Refining an antibody against a cyanobacterial HPt domain

The target is an HPt domain-containing protein from Cyanophyceae. Its site is largely helical, with a stretch of loop near the N-terminus, and mixes nonpolar side chains with both positive and negative charges.

Target sequence: MIEDEELRSLYKIAGEEHLQNLEAGLLHLEKDPHDLQRLQEVLREAHTLKGDSRMLGVNDVEALTHQIEHILGQLKEDDTVLQNGMSDRLYQGLDAIRQLVKEAIMALKTR

Starting antibody Fv, heavy (VH) and light (VL) chains: VH: EVQLVESGGGLVQPGGSLRLSCAASGFTLSDHHMVWVRQAPGKGLEWVAFILISLSITYYADTMKGRFTISRDNSKNTLYLQMNSLRAEDTAVYYCTRAYVDEDEEEVWGQGTLVTVSS VL: DIQMTQSPSSLSASVGDRVTITCSASSSGDYLYWYQQKPGKSPKPWIYRASNLASGVPSRFSGSGSGTDFTLTISSLQPEDFATYYCQHGVLTPLTFGQGTKVEIK

Co-folded model of the target and the binder:
Amino acid sequence: MIEDEELRSLYKIAGEEHLQNLEAGLLHLEKDPHDLQRLQEVLREAHTLKGDSRMLGVNDVEALTHQIEHILGQLKEDDTVLQNGMSDRLYQGLDAIRQLVKEAIMALKTR
Amino acid sequence: EVQLVESGGGLVQPGGSLRLSCAASGFTLSDHHMVWVRQAPGKGLEWVAFILISLSITYYADTMKGRFTISRDNSKNTLYLQMNSLRAEDTAVYYCTRAYVDEDEEEVWGQGTLVTVSS
Amino acid sequence: DIQMTQSPSSLSASVGDRVTITCSASSSGDYLYWYQQKPGKSPKPWIYRASNLASGVPSRFSGSGSGTDFTLTISSLQPEDFATYYCQHGVLTPLTFGQGTKVEIK
Repeated sequence: MIEDEELRSLYKIAGEEHLQNLEAGLLHLEKDPHDLQRLQEVLREAHTLKGDSRMLGVNDVEALTHQIEHILGQLKEDDTVLQNGMSDRLYQGLDAIRQLVKEAIMALKTR
Repeated sequence: EVQLVESGGGLVQPGGSLRLSCAASGFTLSDHHMVWVRQAPGKGLEWVAFILISLSITYYADTMKGRFTISRDNSKNTLYLQMNSLRAEDTAVYYCTRAYVDEDEEEVWGQGTLVTVSS
Repeated sequence: DIQMTQSPSSLSASVGDRVTITCSASSSGDYLYWYQQKPGKSPKPWIYRASNLASGVPSRFSGSGSGTDFTLTISSLQPEDFATYYCQHGVLTPLTFGQGTKVEIK
């Protein structure tokens, strides 16, 4: 949980935007796994969410985003990465990250 | 290879303004978290401001809020620190740093640039 | 906010001595970083993520600890190790350095 209220607000805005872009990018890459420009954009979104999460102490988001970034990075060399249920696993991962981000920004107690 | 070079330091009067630059080479600055850290003569290290990979996340030490602004220009691969309303206690060497991200990348520090705030 | 308490503030030691520096955080954090600084030079990253030596750091240095309590150890002090060592908590709320430990020649 991020203790500072200002940083919680900033992380909420940025984290939700990165998650939305990751989901949209994954949908696109399912249909066109050879779109390397879109892949680079998606990898940058994952890198940014991972890095922001690391620096703000949101380690579970960092770890799960790192795994997603690694899997998606394999599309550079193997256009079959998103087959055999891998897309569904990645969406489950994004849903888990969304819940973890929600928990990290939750203000259940007064500071 | 990977380098950070600070510039823009100098002598300035109290109440004055100064903009520090940190030119990055060997890596893309916008892919990393960047931090300004300062060290007053004979004193320890003090963080000043950071900018995360996400441009919407900037944060400042309490004594710098409202006076200092961290920013970057990705087209020039350069980090900035705009310092306004300078005080004598802002006298320090200012370092630009690339914060550690993961096991494949090392933290990088520049050589520092001296800011002296004196009448 | 995380407070970092570094101990001792200074120490005097002889070449060959085993030296231990501690850093305590006021709350459990993520990672701890150590820096070495010699007079007139910028700080050098020394140990990252509590226990990993930065590139070029001699194996006589080690870091340990987790949670709130961390140590930097020099197994056999060498002349080039006389410097000031800083710890830093790697979480940006707030990004806080310890006050430093000056290691001097006895």

Nothing here has been measured: every structure and every effect on binding is a model's prediction. Residues are numbered sequentially along each chain, not by an antibody scheme, and those not marked heavy or light belong to the target.

At the outset, heavy CDR-H2 lies against Leu7, Leu10, Thr48, Asp52, Met55 and Leu56. Heavy Asp31 and heavy Asp102 form salt bridges with Arg44 and Lys50, while the light chain meets Arg54, Asn59 and Glu62. Each candidate is compared with the parent sequence, meaning the best design so far.

The first candidate has asparagine in place of heavy His33 and isoleucine in place of heavy Thr58. The pair is expected to enhance affinity and is carried forward. In CDR-H1, the smaller asparagine keeps histidine's hydrogen bond to the Gly51 backbone and its contact with Met55, but no longer packs against Gly51 and Asp52. Heavy position 58 only grazes Leu10 either way, and heavy Lys65 loses its salt bridge to Glu6. These contacts do not explain the gain.

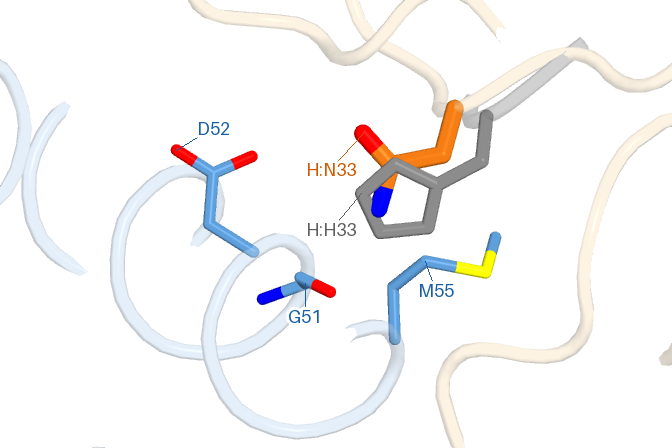
Asparagine in place of heavy His33 near Gly51, Asp52 and Met55, with the old side chain gray, the new one orange and target residues blue. Only one of the repeated predictions is pictured each time, with dashes for its possible hydrogen bonds; a bond that most other predictions lack is treated as absent in the text.

Next come glutamate in place of heavy Ser54 and valine in place of light Thr93. The predicted effect is negative, so the parent sequence stands. The serine, in CDR-H2, hydrogen-bonds to His18 and Asp52; glutamate loses both bonds and may be repelled by the aspartate. The valine, in CDR-L3, rests on Leu7 as threonine did, making the heavy swap the likelier cause.

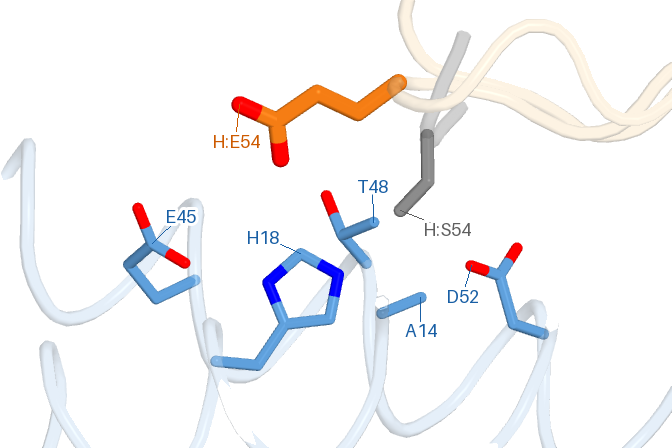
Glutamate in place of heavy Ser54, near His18, Thr48 and Asp52.

Arginine in place of light Tyr31, a single swap in CDR-L1, is superior by the score and joins the parent sequence. Tyrosine simply packed against Asn59, whereas arginine hydrogen-bonds to it and forms a salt bridge with Glu62. These polar partners appear to outweigh the nearby positive charge of Arg54 and the loss of two hydrogen bonds that other antibody residues made to it.

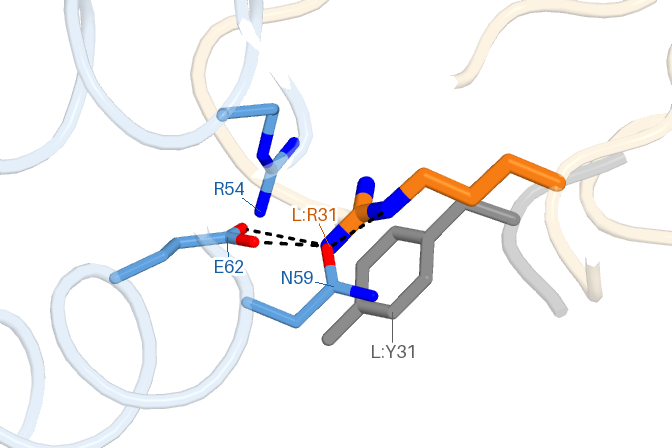
Arginine in place of light Tyr31, near Arg54, Asn59 and Glu62.

With proline in place of heavy Tyr100 and glycine in place of light Leu92, the predicted effect is positive, and both are kept. The tyrosine packed against Arg54. With proline there, the backbone hydrogen-bonds to Arg54, a role heavy Val101 gives up as it settles against His47. Proline may steady CDR-H3 in this arrangement. Light position 92 has only glancing contacts before and after, and the two contributions cannot be separated.

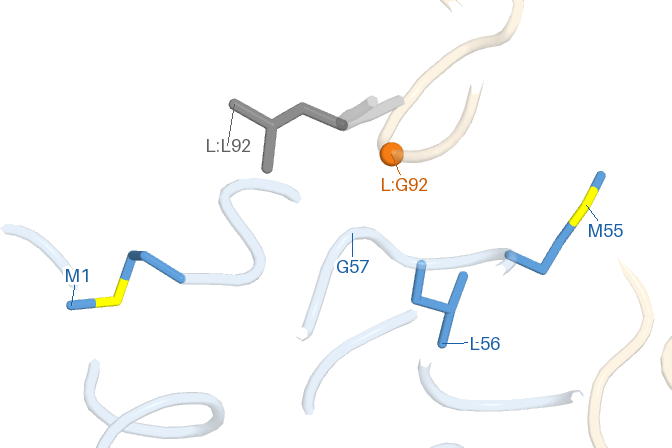
Glycine in place of light Leu92, near Met55, Leu56 and Gly57.

The following candidate puts proline in place of heavy Leu55 and serine in place of both light Thr93 and light Pro94. It is expected to enhance affinity and becomes the parent sequence. Light Ser93 adds Asp4 to the existing contact with Leu7, and light Asp30 gains a hydrogen bond to Asn59. The other two positions have no lasting hold on the target before or after, so any contribution from them may come through loop shape.

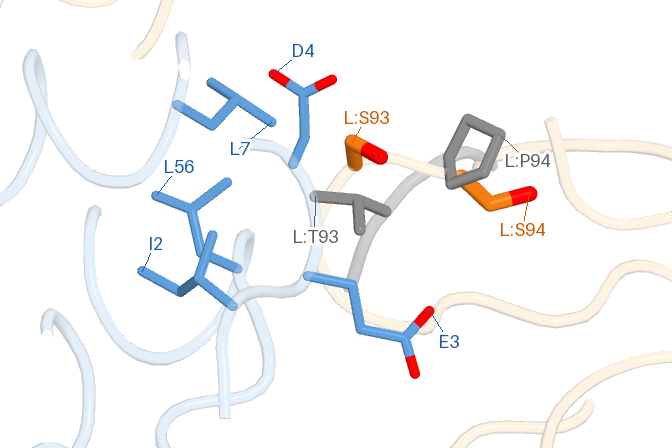
Serines in place of light Thr93 and light Pro94, with Asp4, Leu7 and Leu56.

Another combines histidine in place of heavy Ile53, lysine in place of heavy Ser54 and aspartate in place of heavy Glu103. It is far inferior by the score and is dropped. Histidine gains a hydrogen bond to Thr48 but gives up isoleucine's packing on His47 and backbone bond to Asp52. Lysine retains only a backbone bond to His18 from serine's network. The aspartate preserves the salt bridge with Arg54, so the trouble probably lies in CDR-H2.

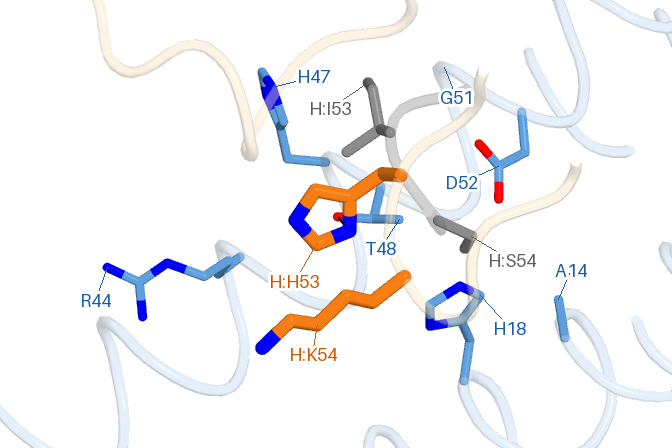
Histidine in place of heavy Ile53 and lysine in place of heavy Ser54, near His18, His47, Thr48 and Asp52.

Phenylalanine in place of heavy Ile57 is expected to reduce affinity and is not kept. Isoleucine fits against Leu10, Ala14 and Asp52. The ring keeps Leu10 but trades the others for Leu7, Tyr11 and Leu56, while heavy Ile53 loses its backbone bond to Asp52. The extra bulk may unseat the loop: a larger hydrophobic group does not guarantee a better fit.

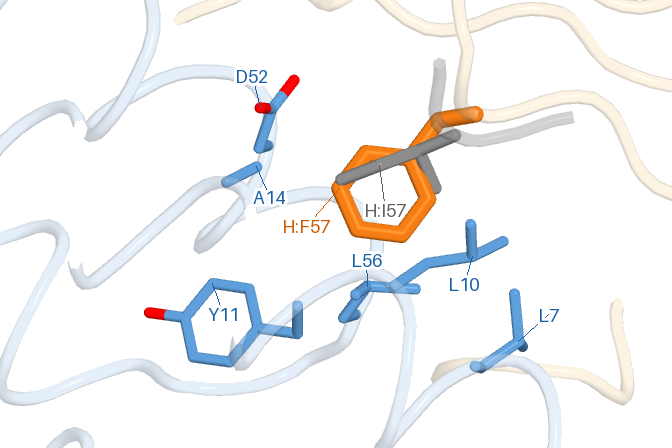
Phenylalanine in place of heavy Ile57, among Leu7, Leu10, Tyr11, Ala14, Asp52 and Leu56.

For histidine in place of heavy Leu52 together with glutamate in place of heavy Asp102, the predicted effect is strongly negative, and the parent sequence remains. The leucine packed against Asp52, Met55 and Leu56, and the aspartate paired with Lys50. The new complex cannot be modelled with confidence, so its contacts are unknown. Glutamate conserves the charge, which makes a polar ring on a largely nonpolar patch the more plausible culprit.

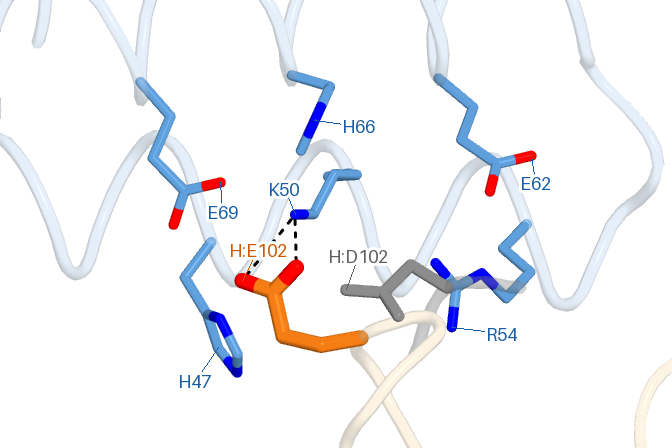
Glutamate in place of heavy Asp102, with Lys50, Arg54 and His66.

Tryptophan in place of heavy Asn33, paired with tyrosine in place of heavy Ile53, is expected to reduce affinity sharply and is set aside. Tryptophan still touches Met55 but loses the hydrogen bond to the Gly51 backbone. Tyrosine keeps isoleucine's contacts and adds Gly51, yet backbone bonds from heavy Ser30 to Arg44 and from heavy Pro100 to Arg54 disappear. Two large rings may crowd this part of the helix.

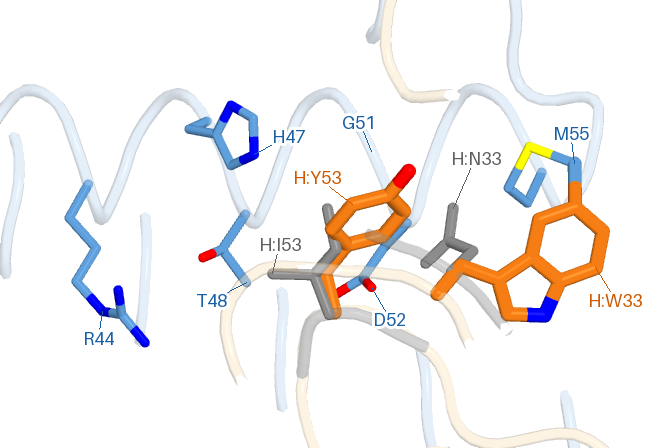
Tryptophan in place of heavy Asn33 and tyrosine in place of heavy Ile53, near His47, Thr48, Gly51 and Met55.

Lysine in place of heavy Leu52, tried alone, is far inferior by the score and is discarded. Where leucine sat on Asp52, Met55 and Leu56, no reliable binding arrangement emerges. Asp52 might look like a partner for lysine, but burying a charge against the two nonpolar residues probably costs more than such a pairing could repay.

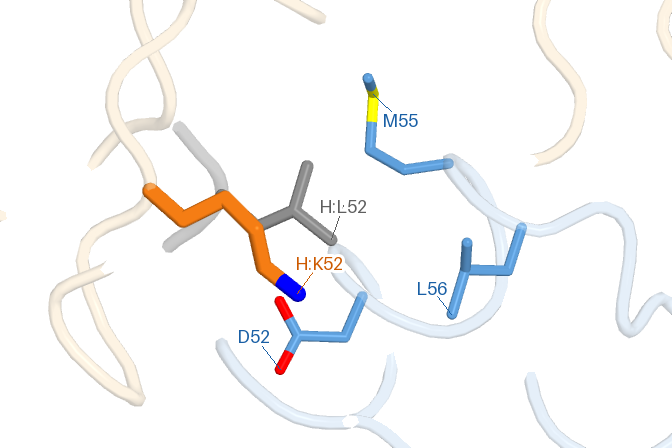
Lysine in place of heavy Leu52, with Asp52, Met55 and Leu56.

Now the heavy chain takes leucine in place of Asn33, glutamine in place of Ser54 and glutamate in place of Ile57. The predicted effect is strongly negative, and none is retained. Leucine packs on Gly51 and Met55 but cannot supply asparagine's hydrogen bond. Glutamine bonds to His18 and Asp52 only through backbone, losing serine's side-chain bonds. Glutamate leaves Ala14 and Asp52 and sets a charge beside Leu10. Any of the three could contribute.

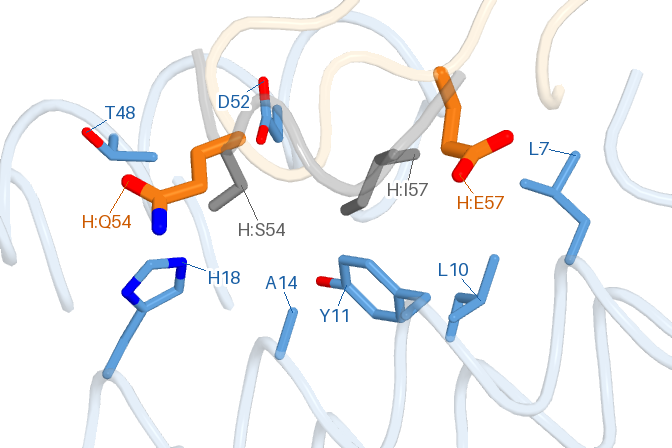
Glutamine in place of heavy Ser54 and glutamate in place of heavy Ile57, near Leu10, Ala14, His18 and Asp52.

Glycine in place of heavy Asp102 with lysine in place of light Gly92 leaves predicted affinity about the same, so the parent sequence stays. The heavy chain loses its salt bridge to Lys50, while the lysine, where glycine had hardly any contact, forms one with Glu3. The changes may offset each other, or neither bridge may matter much.

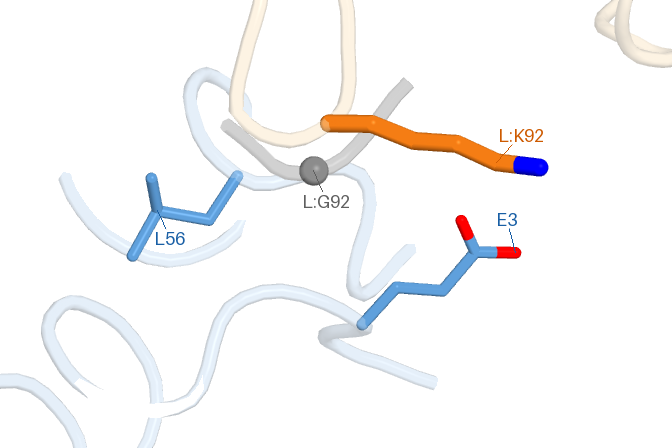
Lysine in place of light Gly92, with Glu3 and Leu56.

Lysine in place of heavy Ile53, again with lysine in place of light Gly92, is expected to reduce affinity greatly and is rejected. Heavy Lys53 keeps contact with Thr48 and hydrogen-bonds to His47, but the backbone bond to Asp52 goes, as do those from CDR-H1 to Arg44 and His47. Light Lys92 does not pair with Glu3 this time. Since the previous candidate tolerated it, suspicion falls on the heavy swap.

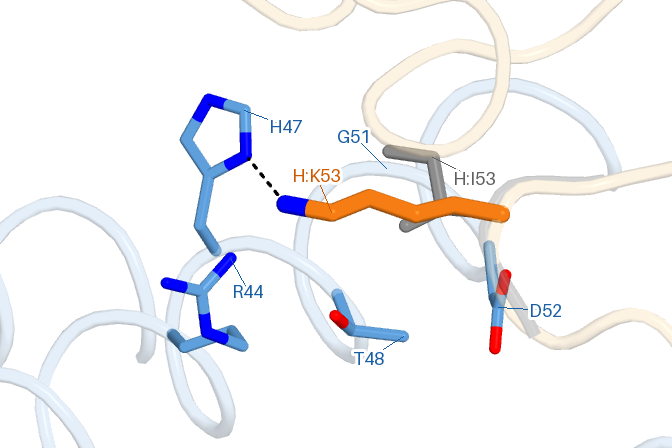
Lysine in place of heavy Ile53, near Arg44, His47, Thr48 and Asp52.

A candidate with phenylalanine in place of heavy Leu52 and leucine in place of heavy Ile53 is inferior by the score and goes no further. Both stay hydrophobic and keep their predecessors' partners, with the leucine also reaching Gly51. The contacts offer no clear explanation, though side-chain shape may matter here as well as nonpolar character.

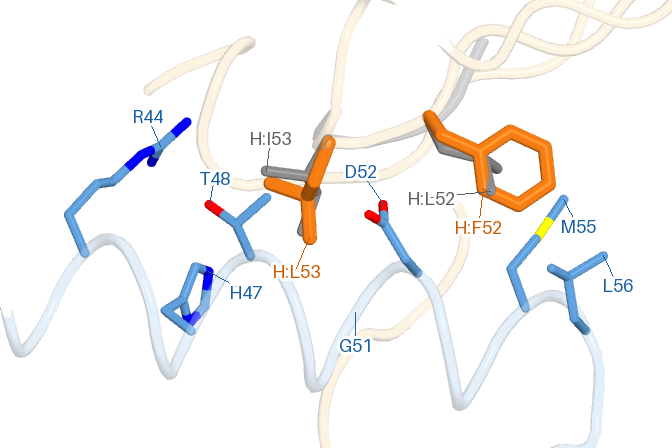
Phenylalanine in place of heavy Leu52 and leucine in place of heavy Ile53, with His47, Thr48, Asp52, Met55 and Leu56.

With alanine in place of light Gly92 and tyrosine in place of light Ser93, the predicted effect is neutral, and the parent sequence holds. Alanine turns a faint touch on Met55 into packing and a backbone-to-backbone hydrogen bond. Tyrosine keeps Leu7 but loses Asp4, and light Asp30 lets go of Asn59, so gains and losses may balance.

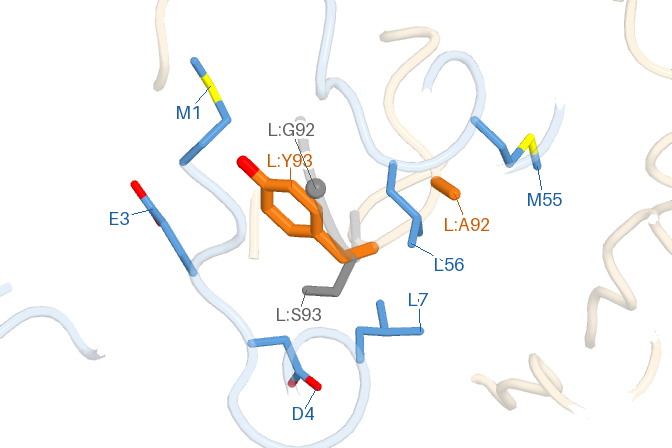
Alanine in place of light Gly92 and tyrosine in place of light Ser93, near Asp4, Leu7 and Met55.

Tyrosine in place of light Gly92 and valine in place of light Ser93 come out roughly level by the score and are not adopted. Tyrosine makes the same backbone bond to Met55, valine merely brushes Asp4 and Leu7 where serine packed, and the light Asp30 bond is again lost. This part of CDR-L3 seems to accommodate very different side chains.

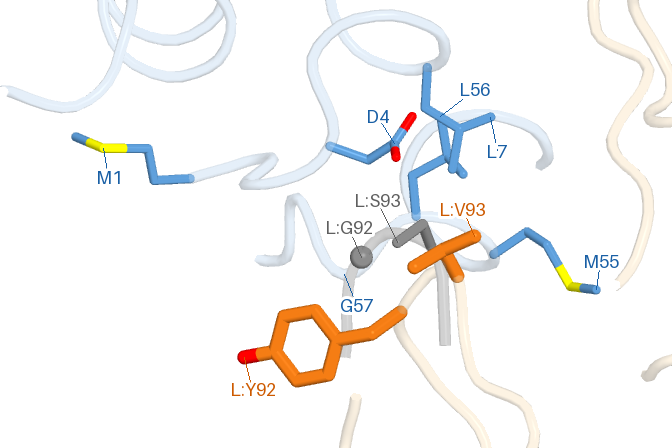
Tyrosine in place of light Gly92 and valine in place of light Ser93, near Asp4, Leu7 and Met55.

The best design overall is the fifth candidate. It carries heavy Asn33, Pro55, Ile58 and Pro100, and light Arg31, Gly92, Ser93 and Ser94. It is far superior to the start by the score, and its interface is predicted with confidence.

Final antibody sequence: VH: EVQLVESGGGLVQPGGSLRLSCAASGFTLSDHNMVWVRQAPGKGLEWVAFILISPSIIYYADTMKGRFTISRDNSKNTLYLQMNSLRAEDTAVYYCTRAPVDEDEEEVWGQGTLVTVSS VL: DIQMTQSPSSLSASVGDRVTITCSASSSGDRLYWYQQKPGKSPKPWIYRASNLASGVPSRFSGSGSGTDFTLTISSLQPEDFATYYCQHGVGSSLTFGQGTKVEIK

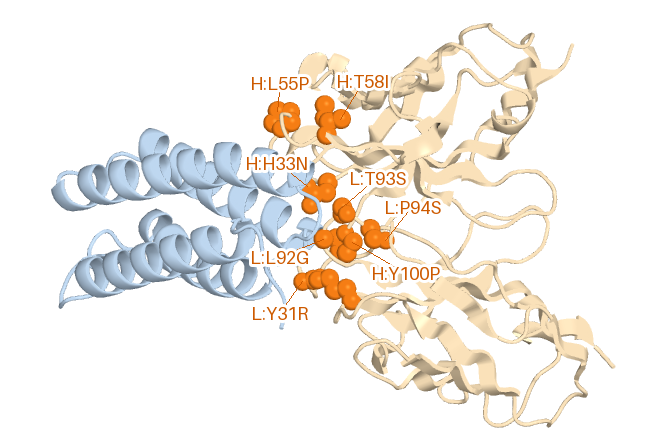
The whole final complex, with the target pale blue, the antibody pale orange and the side chains that differ from the start as orange spheres.

The predictions favor a closely fitted CDR-H2 at the center of the interface: leucine at heavy 52 against Met55 and Leu56, isoleucine at heavy 53 against His47 and Thr48, a small serine at heavy 54 bonding to His18 and Asp52, and isoleucine at heavy 57 against Leu10 and Ala14. Beside them, heavy 33 appears to suit a compact hydrogen-bonding side chain facing the Gly51 backbone. The evidence is most direct for heavy 52 and 57, which were each changed alone.

Around this center, the predictions favor arginine at light 31 to engage Asn59 and Glu62. The best design also keeps acidic heavy residues 31, 102 and 103 opposite Arg44, Lys50 and Arg54, and proline at heavy 100 with a backbone bond to Arg54. Light 92 and 93 leave room for variation. What the predictions disfavor is charge or extra bulk at heavy 52, 53, 54 and 57, and the loss of the hydrogen bond at heavy 33.